Q: The target is a DUF1440 domain-containing protein, with this sequence: MRTTRIARLWPGLLSGAAAGAAGTTALDVITYLDIAVRGRPTSTTPERTVEAMSRLFGLTVPGTSDVLANRLLGLGALTGYAAGIGMGVLLGLAYALGWRPGLLVATLVATAIALFGTNGPMTVLGVTDPRTWGVAGWISDLIPHLGYGVVTALMLHRLYRSWDR

The starting binder is an 84-residue minibinder: DLDFIFDDDDGNLEDFLDSFEGIHDAVKDPNFDPNSPEFKRFVKKAVKLFYRVNFGFLGFLIVYLQKGPEEAEKWLEKFVKKYL

A model of the two together, with the target as the first chain:
Amino acid sequence: MRTTRIARLWPGLLSGAAAGAAGTTALDVITYLDIAVRGRPTSTTPERTVEAMSRLFGLTVPGTSDVLANRLLGLGALTGYAAGIGMGVLLGLAYALGWRPGLLVATLVATAIALFGTNGPMTVLGVTDPRTWGVAGWISDLIPHLGYGVVTALMLHRLYRSWDR
Amino acid sequence: DLDFIFDDDDGNLEDFLDSFEGIHDAVKDPNFDPNSPEFKRFVKKAVKLFYRVNFGFLGFLIVYLQKGPEEAEKWLEKFVKKYL
């Protein structure tokens, strides 16, 4: 049952992963464009999230000084990619199981999942507090996540149409 | 605060797929209630699966850095059997 079910869902897994990777790229492009245009510092939220998550399992990222900082930066980036691709996979599985919304609904769902999937746990872990972001902070977060949602939904919609006859 | 993610056996891939199939037709119903217990259970399972996969990935990398690839593989096998 599990092996047969996963084999049937494989096109959804592949389409979802590809769509999520494309969406993650869009998010990063928007974010780094903002950094370049405004000259603002990069966020340390990914590094602090890695620390908080590792503590939940009693794990500690090894190293000191620059080695530790570089490891946290790398792990933060890798976890971000895993999260973005993972959200795309979940959406692709939903498509494979028969959920086929219009592009607008798919975009809104993908954006909402991305916003709450990252900010919810970070807020609970004490890594960030949305109440302190101000208008500029909210715009700086919302626009990249909308970019993720638009690109992920568009890519998934296009990829799955090629399989659906 | 995130204890619910790992507190039961009901957040694995099969649980997510079963729960989604259970609500798939319900969301098309004009009388669909997003506060229904079934929809709330589906959302919780989706959230559990998503974070379990991400924690497994991160945990594998950290154990790899701490103790090398053999110990990381053992850790991941235990994690997958328990949570995925």
């Amino acid at each position: 049952m599990r092996t047969t079910r996963i084999a049937r869902l494989w096109p959804g897994l592949l389409s979802g992963a590809a769509a999520g990777a494309a969406g993650t790229t869009a998010l990063d492009v928007i974010t780094y464009l903002d950094i370049a245009v405004r000259g603002r510092p990069t966020s340390t939220t990914p590094e602090r999230t890695v620390e908080a998550m590792s503590r939940l399992f009693g794990l500690t990222v090894p190293g000191t000084s620059d080695v530790l900082a570089n490891r946290l930066l790398g792990l933060g980036a890798l976890t971000g990619y895993a999260a973005g691709i993972g959200m795309g996979v979940l959406l692709g599985l939903a498509y494979a199981l028969g959920w086929r919304p219009g592009l607008l609904v798919a975009t809104l769902v993908a954006t909402a999942i991305a916003l709450f999937g990252t900010n919810g746990p970070m807020t609970v872990l004490g890594v960030t507090d949305p109440r302190t972001w101000g208008v500029a902070g909210w715009i700086s977060d919302l626009i990249p996540h909308l970019g993720y949602g638009v690109v992920t939904a568009l890519m998934l919609h296009r990829l799955y149409r090629s399989w659906d006859r | 605060d995130l204890d619910f993610i790992f507190d039961d056996d009901d957040g694995n891939l099969e649980d997510f797929l079963d729960s989604f199939e259970g609500i798939h037709d319900a969301v098309k119903d004009p009388n669909f209630d997003p506060n229904s217990p079934e929809f709330k259970r589906f959302v919780k399972k989706a959230v559990k699966l998503f974070y379990r996969v991400n924690f497994g990935f991160l945990g594998f990398l950290i154990v790899y850095l701490q103790k090398g690839p053999e110990e990381a593989e053992k850790w991941l096998e235990k994690f997958v059997k328990k949570y995925l």

What is the site like?

A: It is mostly helical and hydrophobic, with arginines near the target's N-terminus. The binder's second helix covers much of it, while its first helix lies by target Arg5 and Leu97. All structures and outcomes here are computed, not measured.

Q: Binder Phe20, in the first helix, rests on target Leu97. Is binding better after F20M, or not?

A: Not better; it is predicted to be about the same. Met20 touches target Leu9 and Leu97, so a flexible hydrophobic chain apparently substitutes for the ring. The starting design remains the baseline.

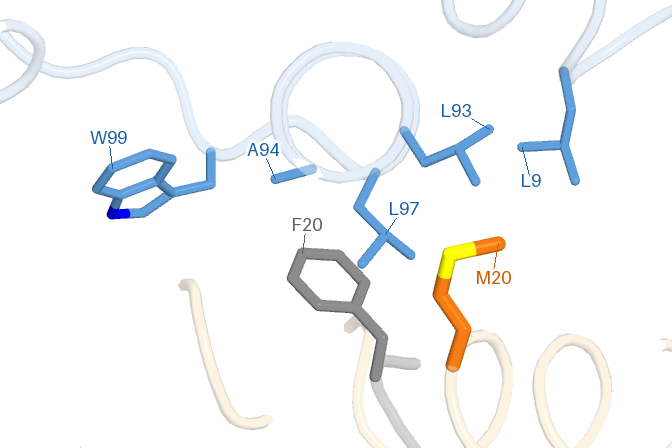
F20M near target Leu9 and Leu97, with the old side chain gray, the new one orange and target residues blue. The close-ups each come from a single predicted structure, whose polar contacts are dashed; the text counts only contacts that most of the models share.

Q: Binder Asp1, in the opening loop, touches target Val124, and second-helix Phe55 meets target Met53 and Phe57. Does binding survive D1G and F55M intact?

A: Yes, and predicted binding improves, making this the baseline. Gly1 only grazes Val124, while Met55 keeps both partners. Shedding a charge beside a nonpolar residue may help, as may methionine's flexibility, but neither change is isolated.

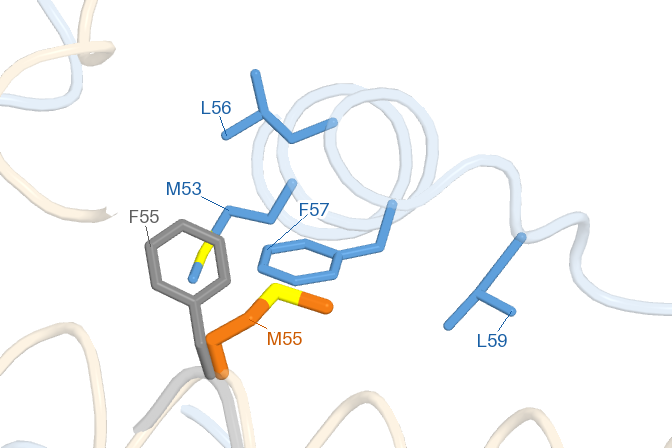
F55M beside target Met53 and Phe57.

Q: Binder Leu58, in the second helix, sits against target Val50, Met53 and Leu75. What would you anticipate from L58G?

A: A large predicted decline. Gly58 hardly reaches target Met53 and Thr79. Losing the side chain probably leaves a cavity, and glycine may also loosen the helix.

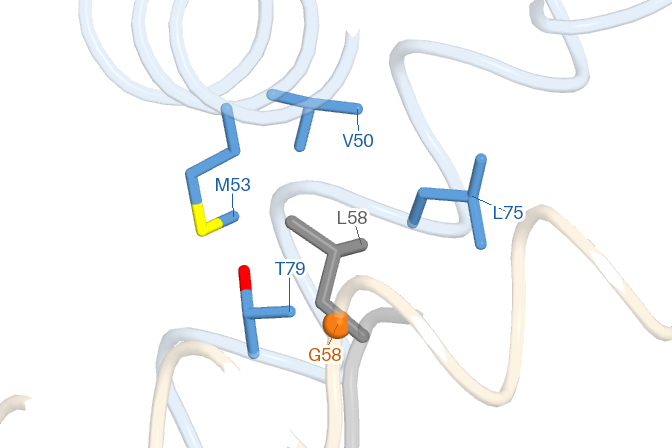
L58G among target Val50, Met53, Leu75 and Thr79.

Q: In the baseline, binder Phe20 touches target Ala94 and Leu97, and second-helix Leu65 touches target Pro62 and Arg71. Up, down or flat after F20L and L65W?

A: Down sharply, in the prediction. Leu20 meets target Leu93 and Leu97, Trp65 adds target Leu75, and binder Asp18 loses its salt bridge to target Arg5. The bulky indole may shift the binder, though either change could be responsible.

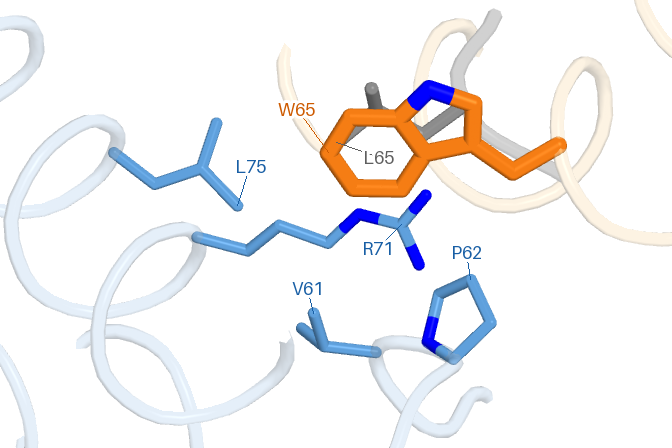
L65W near target Pro62, Arg71 and Leu75.

Q: Binder Glu21 pairs with target Arg5 and touches Leu97, while binder Met55 lies on target Met53 and Phe57. How would you describe the impact of E21F with M55F?

A: Negligible, by the prediction. Phe21 lies against target Arg5 and Ile6, with a backbone hydrogen bond to Arg5, and Phe55 keeps the same partners. Binder Asp25 now pairs with Arg5, perhaps offsetting the salt bridges lost from positions 18 and 21.

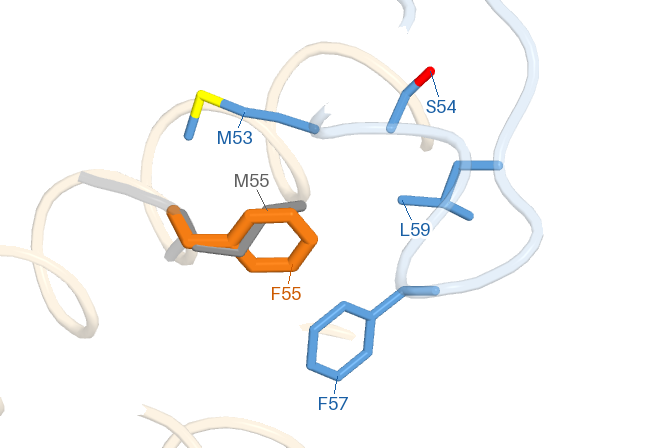
M55F beside target Met53 and Phe57.

Q: In the binder's first helix, Leu13 touches target Ile6, and Phe20 touches target Ala94 and Leu97. How well does it bind after L13R and F20I?

A: About as well as before, computationally. Arg13 finds no lasting partner, and Ile20 only brushes the target. Binder Leu17 and Asp18 switch from target Arg5 to Arg2, suggesting that this helix can adjust.

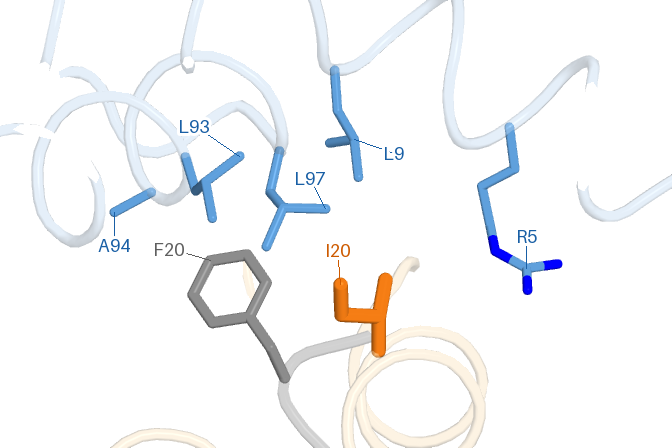
F20I near target Arg5, Leu9 and Leu97.

Q: Binder Glu73, in the third helix, has no stable target contact. Is binding better after E73A?

A: No, predicted binding is essentially unchanged. Ala73 has no partner either, as suits a position away from the interface.

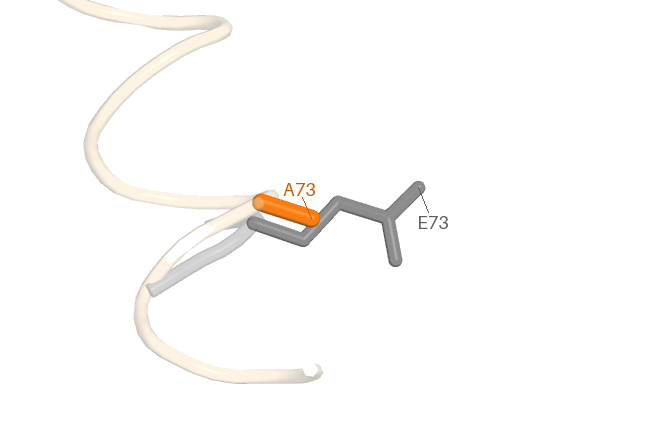
E73A, with no target residue close enough to draw.

Q: Binder Asp18 pairs with target Arg5, and second-helix Leu61 leans on target Leu75. Does binding survive D18E and L61V intact?

A: No, it is predicted to weaken. Glu18 keeps the charge but loses the salt bridge, while Val61 still reaches Leu75. The longer acid may fit poorly, or valine, which is shorter and less suited to helices, may be the cost.

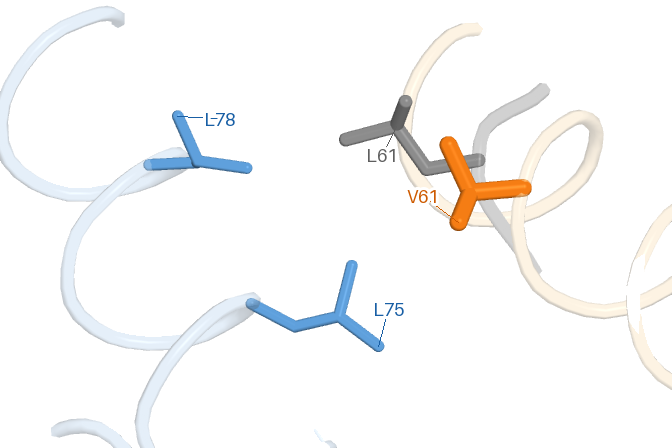
L61V beside target Leu75 and Leu78.

Q: Binder Phe20 still rests on target Ala94 and Leu97. What would you anticipate from F20Y?

A: Essentially no change in predicted binding. Tyr20 retains Leu97, and its hydroxyl seems to add nothing useful.

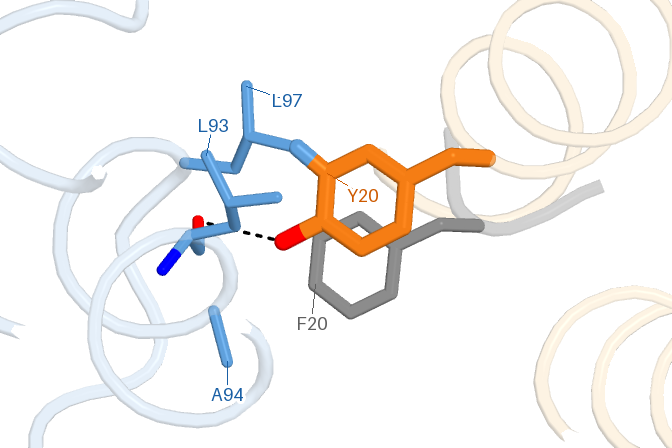
F20Y near target Leu93, Ala94 and Leu97.

Q: Binder Leu2, in the opening loop, contacts target Val124 and Leu125, and binder Leu61 contacts target Leu75. Up, down or flat after L2Y and L61M?

A: Down, as modelled. Tyr2 trades Val124 for target Leu56, and Met61 stays on Leu75. Leucine's shape may suit one or both spots better, but the contacts give no clear explanation.

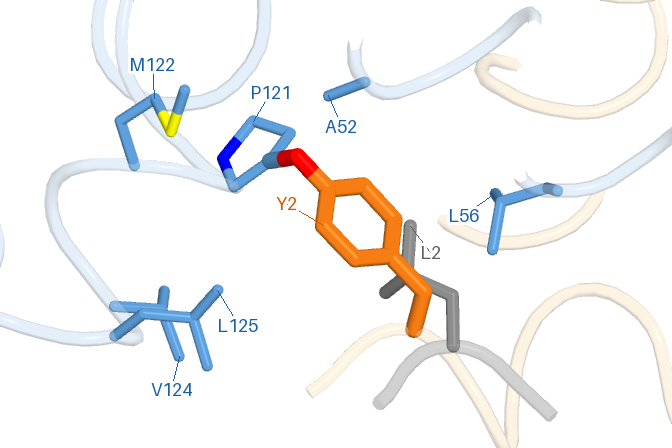
L2Y near target Leu56, Val124 and Leu125.

Q: In the binder's first helix, Ile23 has no lasting contact, while His24 hydrogen-bonds to the backbone of target Leu97 and touches Gly98. What is the impact of I23M with H24Y?

A: Positive, the prediction says, and this design becomes the baseline. Both new side chains lie against Leu97, and Tyr24 also meets target Arg8. Covering that leucine more fully plausibly outweighs the lost hydrogen bond, though the credit belongs to the pair.

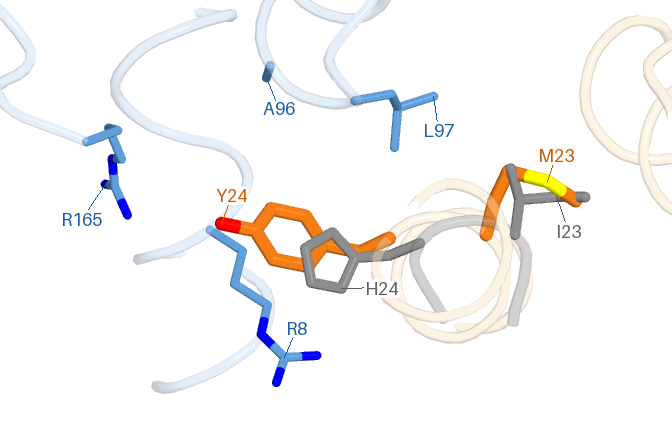
I23M and H24Y near target Arg8 and Leu97, with the old binder laid onto the new pose.

Q: Binder Tyr51, in the second helix, hydrogen-bonds to the backbone of target Gly117 and rests on Pro121. Binder Leu61 meets target Leu75. How well does the design bind after Y51R and L61F?

A: Far less well, it is predicted. Arg51 holds no stable contact, and Phe61 only skims Leu75. A flexible, charged chain probably cannot replace tyrosine's ring and hydroxyl, although Phe61 may contribute.

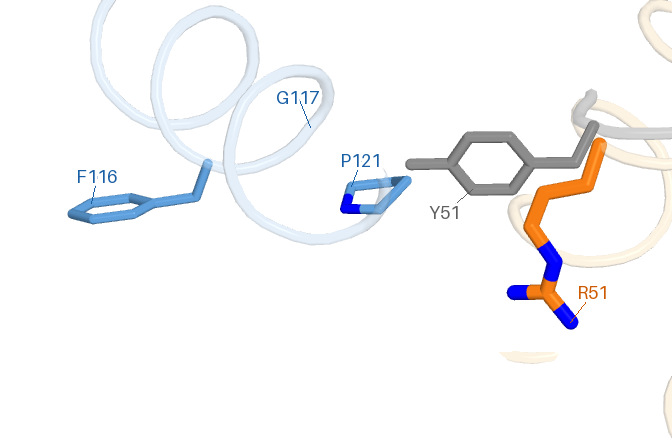
Y51R near target Phe116, Gly117 and Pro121.

Q: Binder Glu21 lies against target Arg5 and forms a salt bridge with it. Is binding better after E21D, or not?

A: Better, yes, in the prediction, and the change joins the baseline. Asp21 bridges both target Arg5 and Arg8. The shorter chain presumably holds its charge where both arginines can reach it.

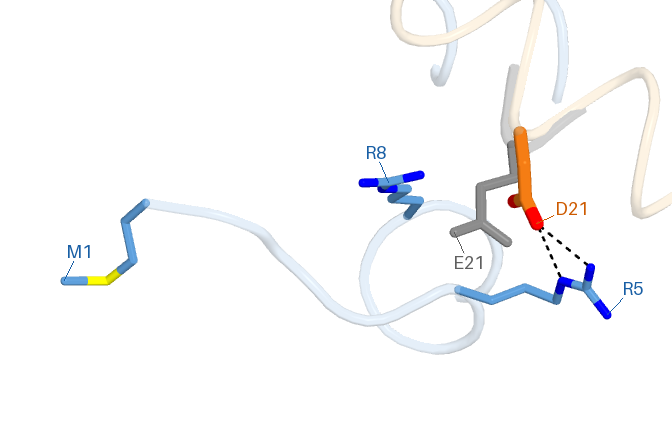
E21D beside target Arg5 and Arg8.

Q: Binder Leu17 rests on target Arg5, and binder Met23 on target Leu97. Does binding survive L17K and M23L intact?

A: No, predicted binding weakens greatly. Leu23 keeps Leu97, but Lys17 has no steady partner, and binder Glu14 and Asp18 lose their salt bridges to Arg5. Repulsion between lysine and arginine is a plausible cause, though the changes aren't separated.

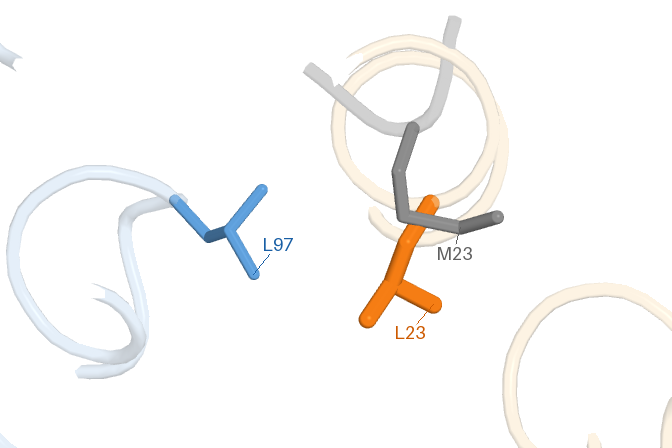
M23L beside target Leu97.

Q: Binder Phe50, in the second helix, covers target Ala83, Gly86, Met87 and Leu90. What would you anticipate from F50W?

A: A decline in predicted binding. Trp50 keeps those neighbours and even adds a hydrogen bond to the Ala83 backbone, so the contacts don't explain it. The larger ring may fit less comfortably.

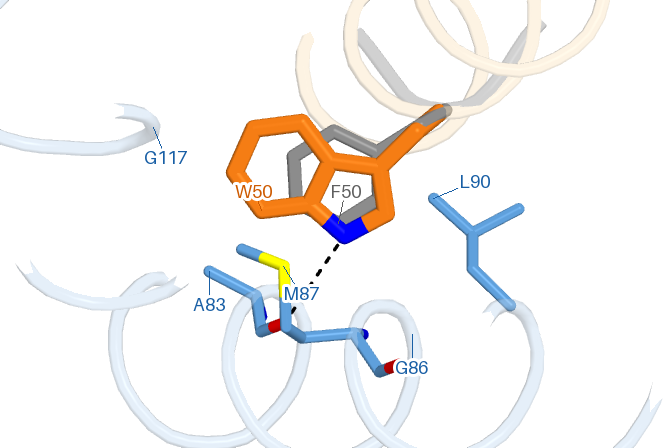
F50W among target Ala83, Gly86, Met87 and Leu90.

Q: Binder Tyr51 engages target Gly117 and Pro121, and binder Leu58 sits among target Val50, Met53 and Leu75. Up, down or flat after Y51W and L58N?

A: Far down, as computed. Trp51 keeps Pro121 but loses the hydrogen bond to Gly117. Asn58 hydrogen-bonds to target Thr79 but gives up Val50 and Leu75. Either could hurt, and asparagine, like glycine, probably leaves that hydrophobic patch poorly filled.

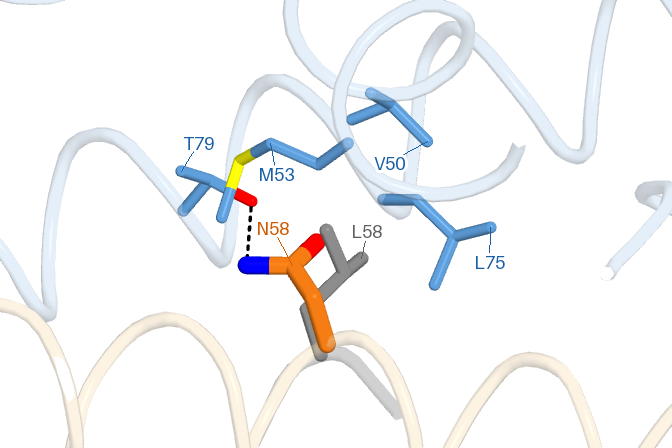
L58N among target Val50, Met53, Leu75 and Thr79.

Q: Which design is best overall?

A: The one carrying D1G, E21D, I23M, H24Y and F55M. It is predicted to bind far better than the start, with a confidently modelled interface. Its sequence is: GLDFIFDDDDGNLEDFLDSFDGMYDAVKDPNFDPNSPEFKRFVKKAVKLFYRVNMGFLGFLIVYLQKGPEEAEKWLEKFVKKYL

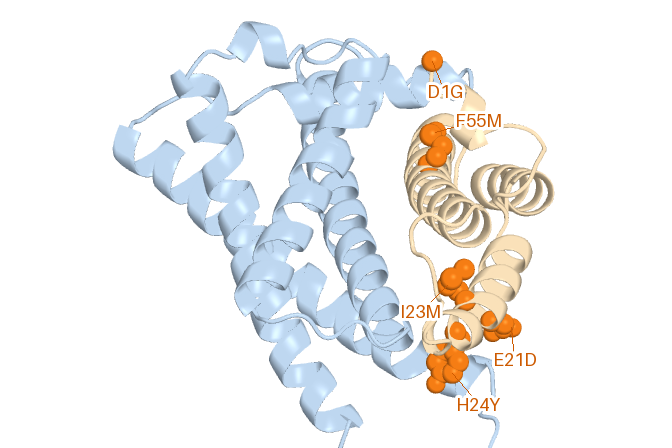
The final complex, with the target pale blue, the binder pale orange and side chains that differ from the start as orange spheres.

Q: What does this target want from a binder?

A: The predictions favor a closely fitted, largely hydrophobic second helix: binder Phe50 over target Gly86 and Met87, Tyr51 reaching target Gly117, Leu58 among target Val50, Met53 and Leu75, and leucines at 61 and 65. The evidence is clearest for 50 and 58, each changed alone.

On the binder's first helix, they favor acids facing the target's arginines, especially Asp21, along with Met23 and Tyr24 around target Leu97. Binder position 20 tolerates several hydrophobic side chains, and 55 appears to accept methionine or phenylalanine.

They argue against emptying binder position 58 or enlarging 50 to tryptophan. Less certainly, since those changes come in pairs, they disfavor a polar residue at 58, positive charge at 17 or 51, and tryptophan at 51 or 65.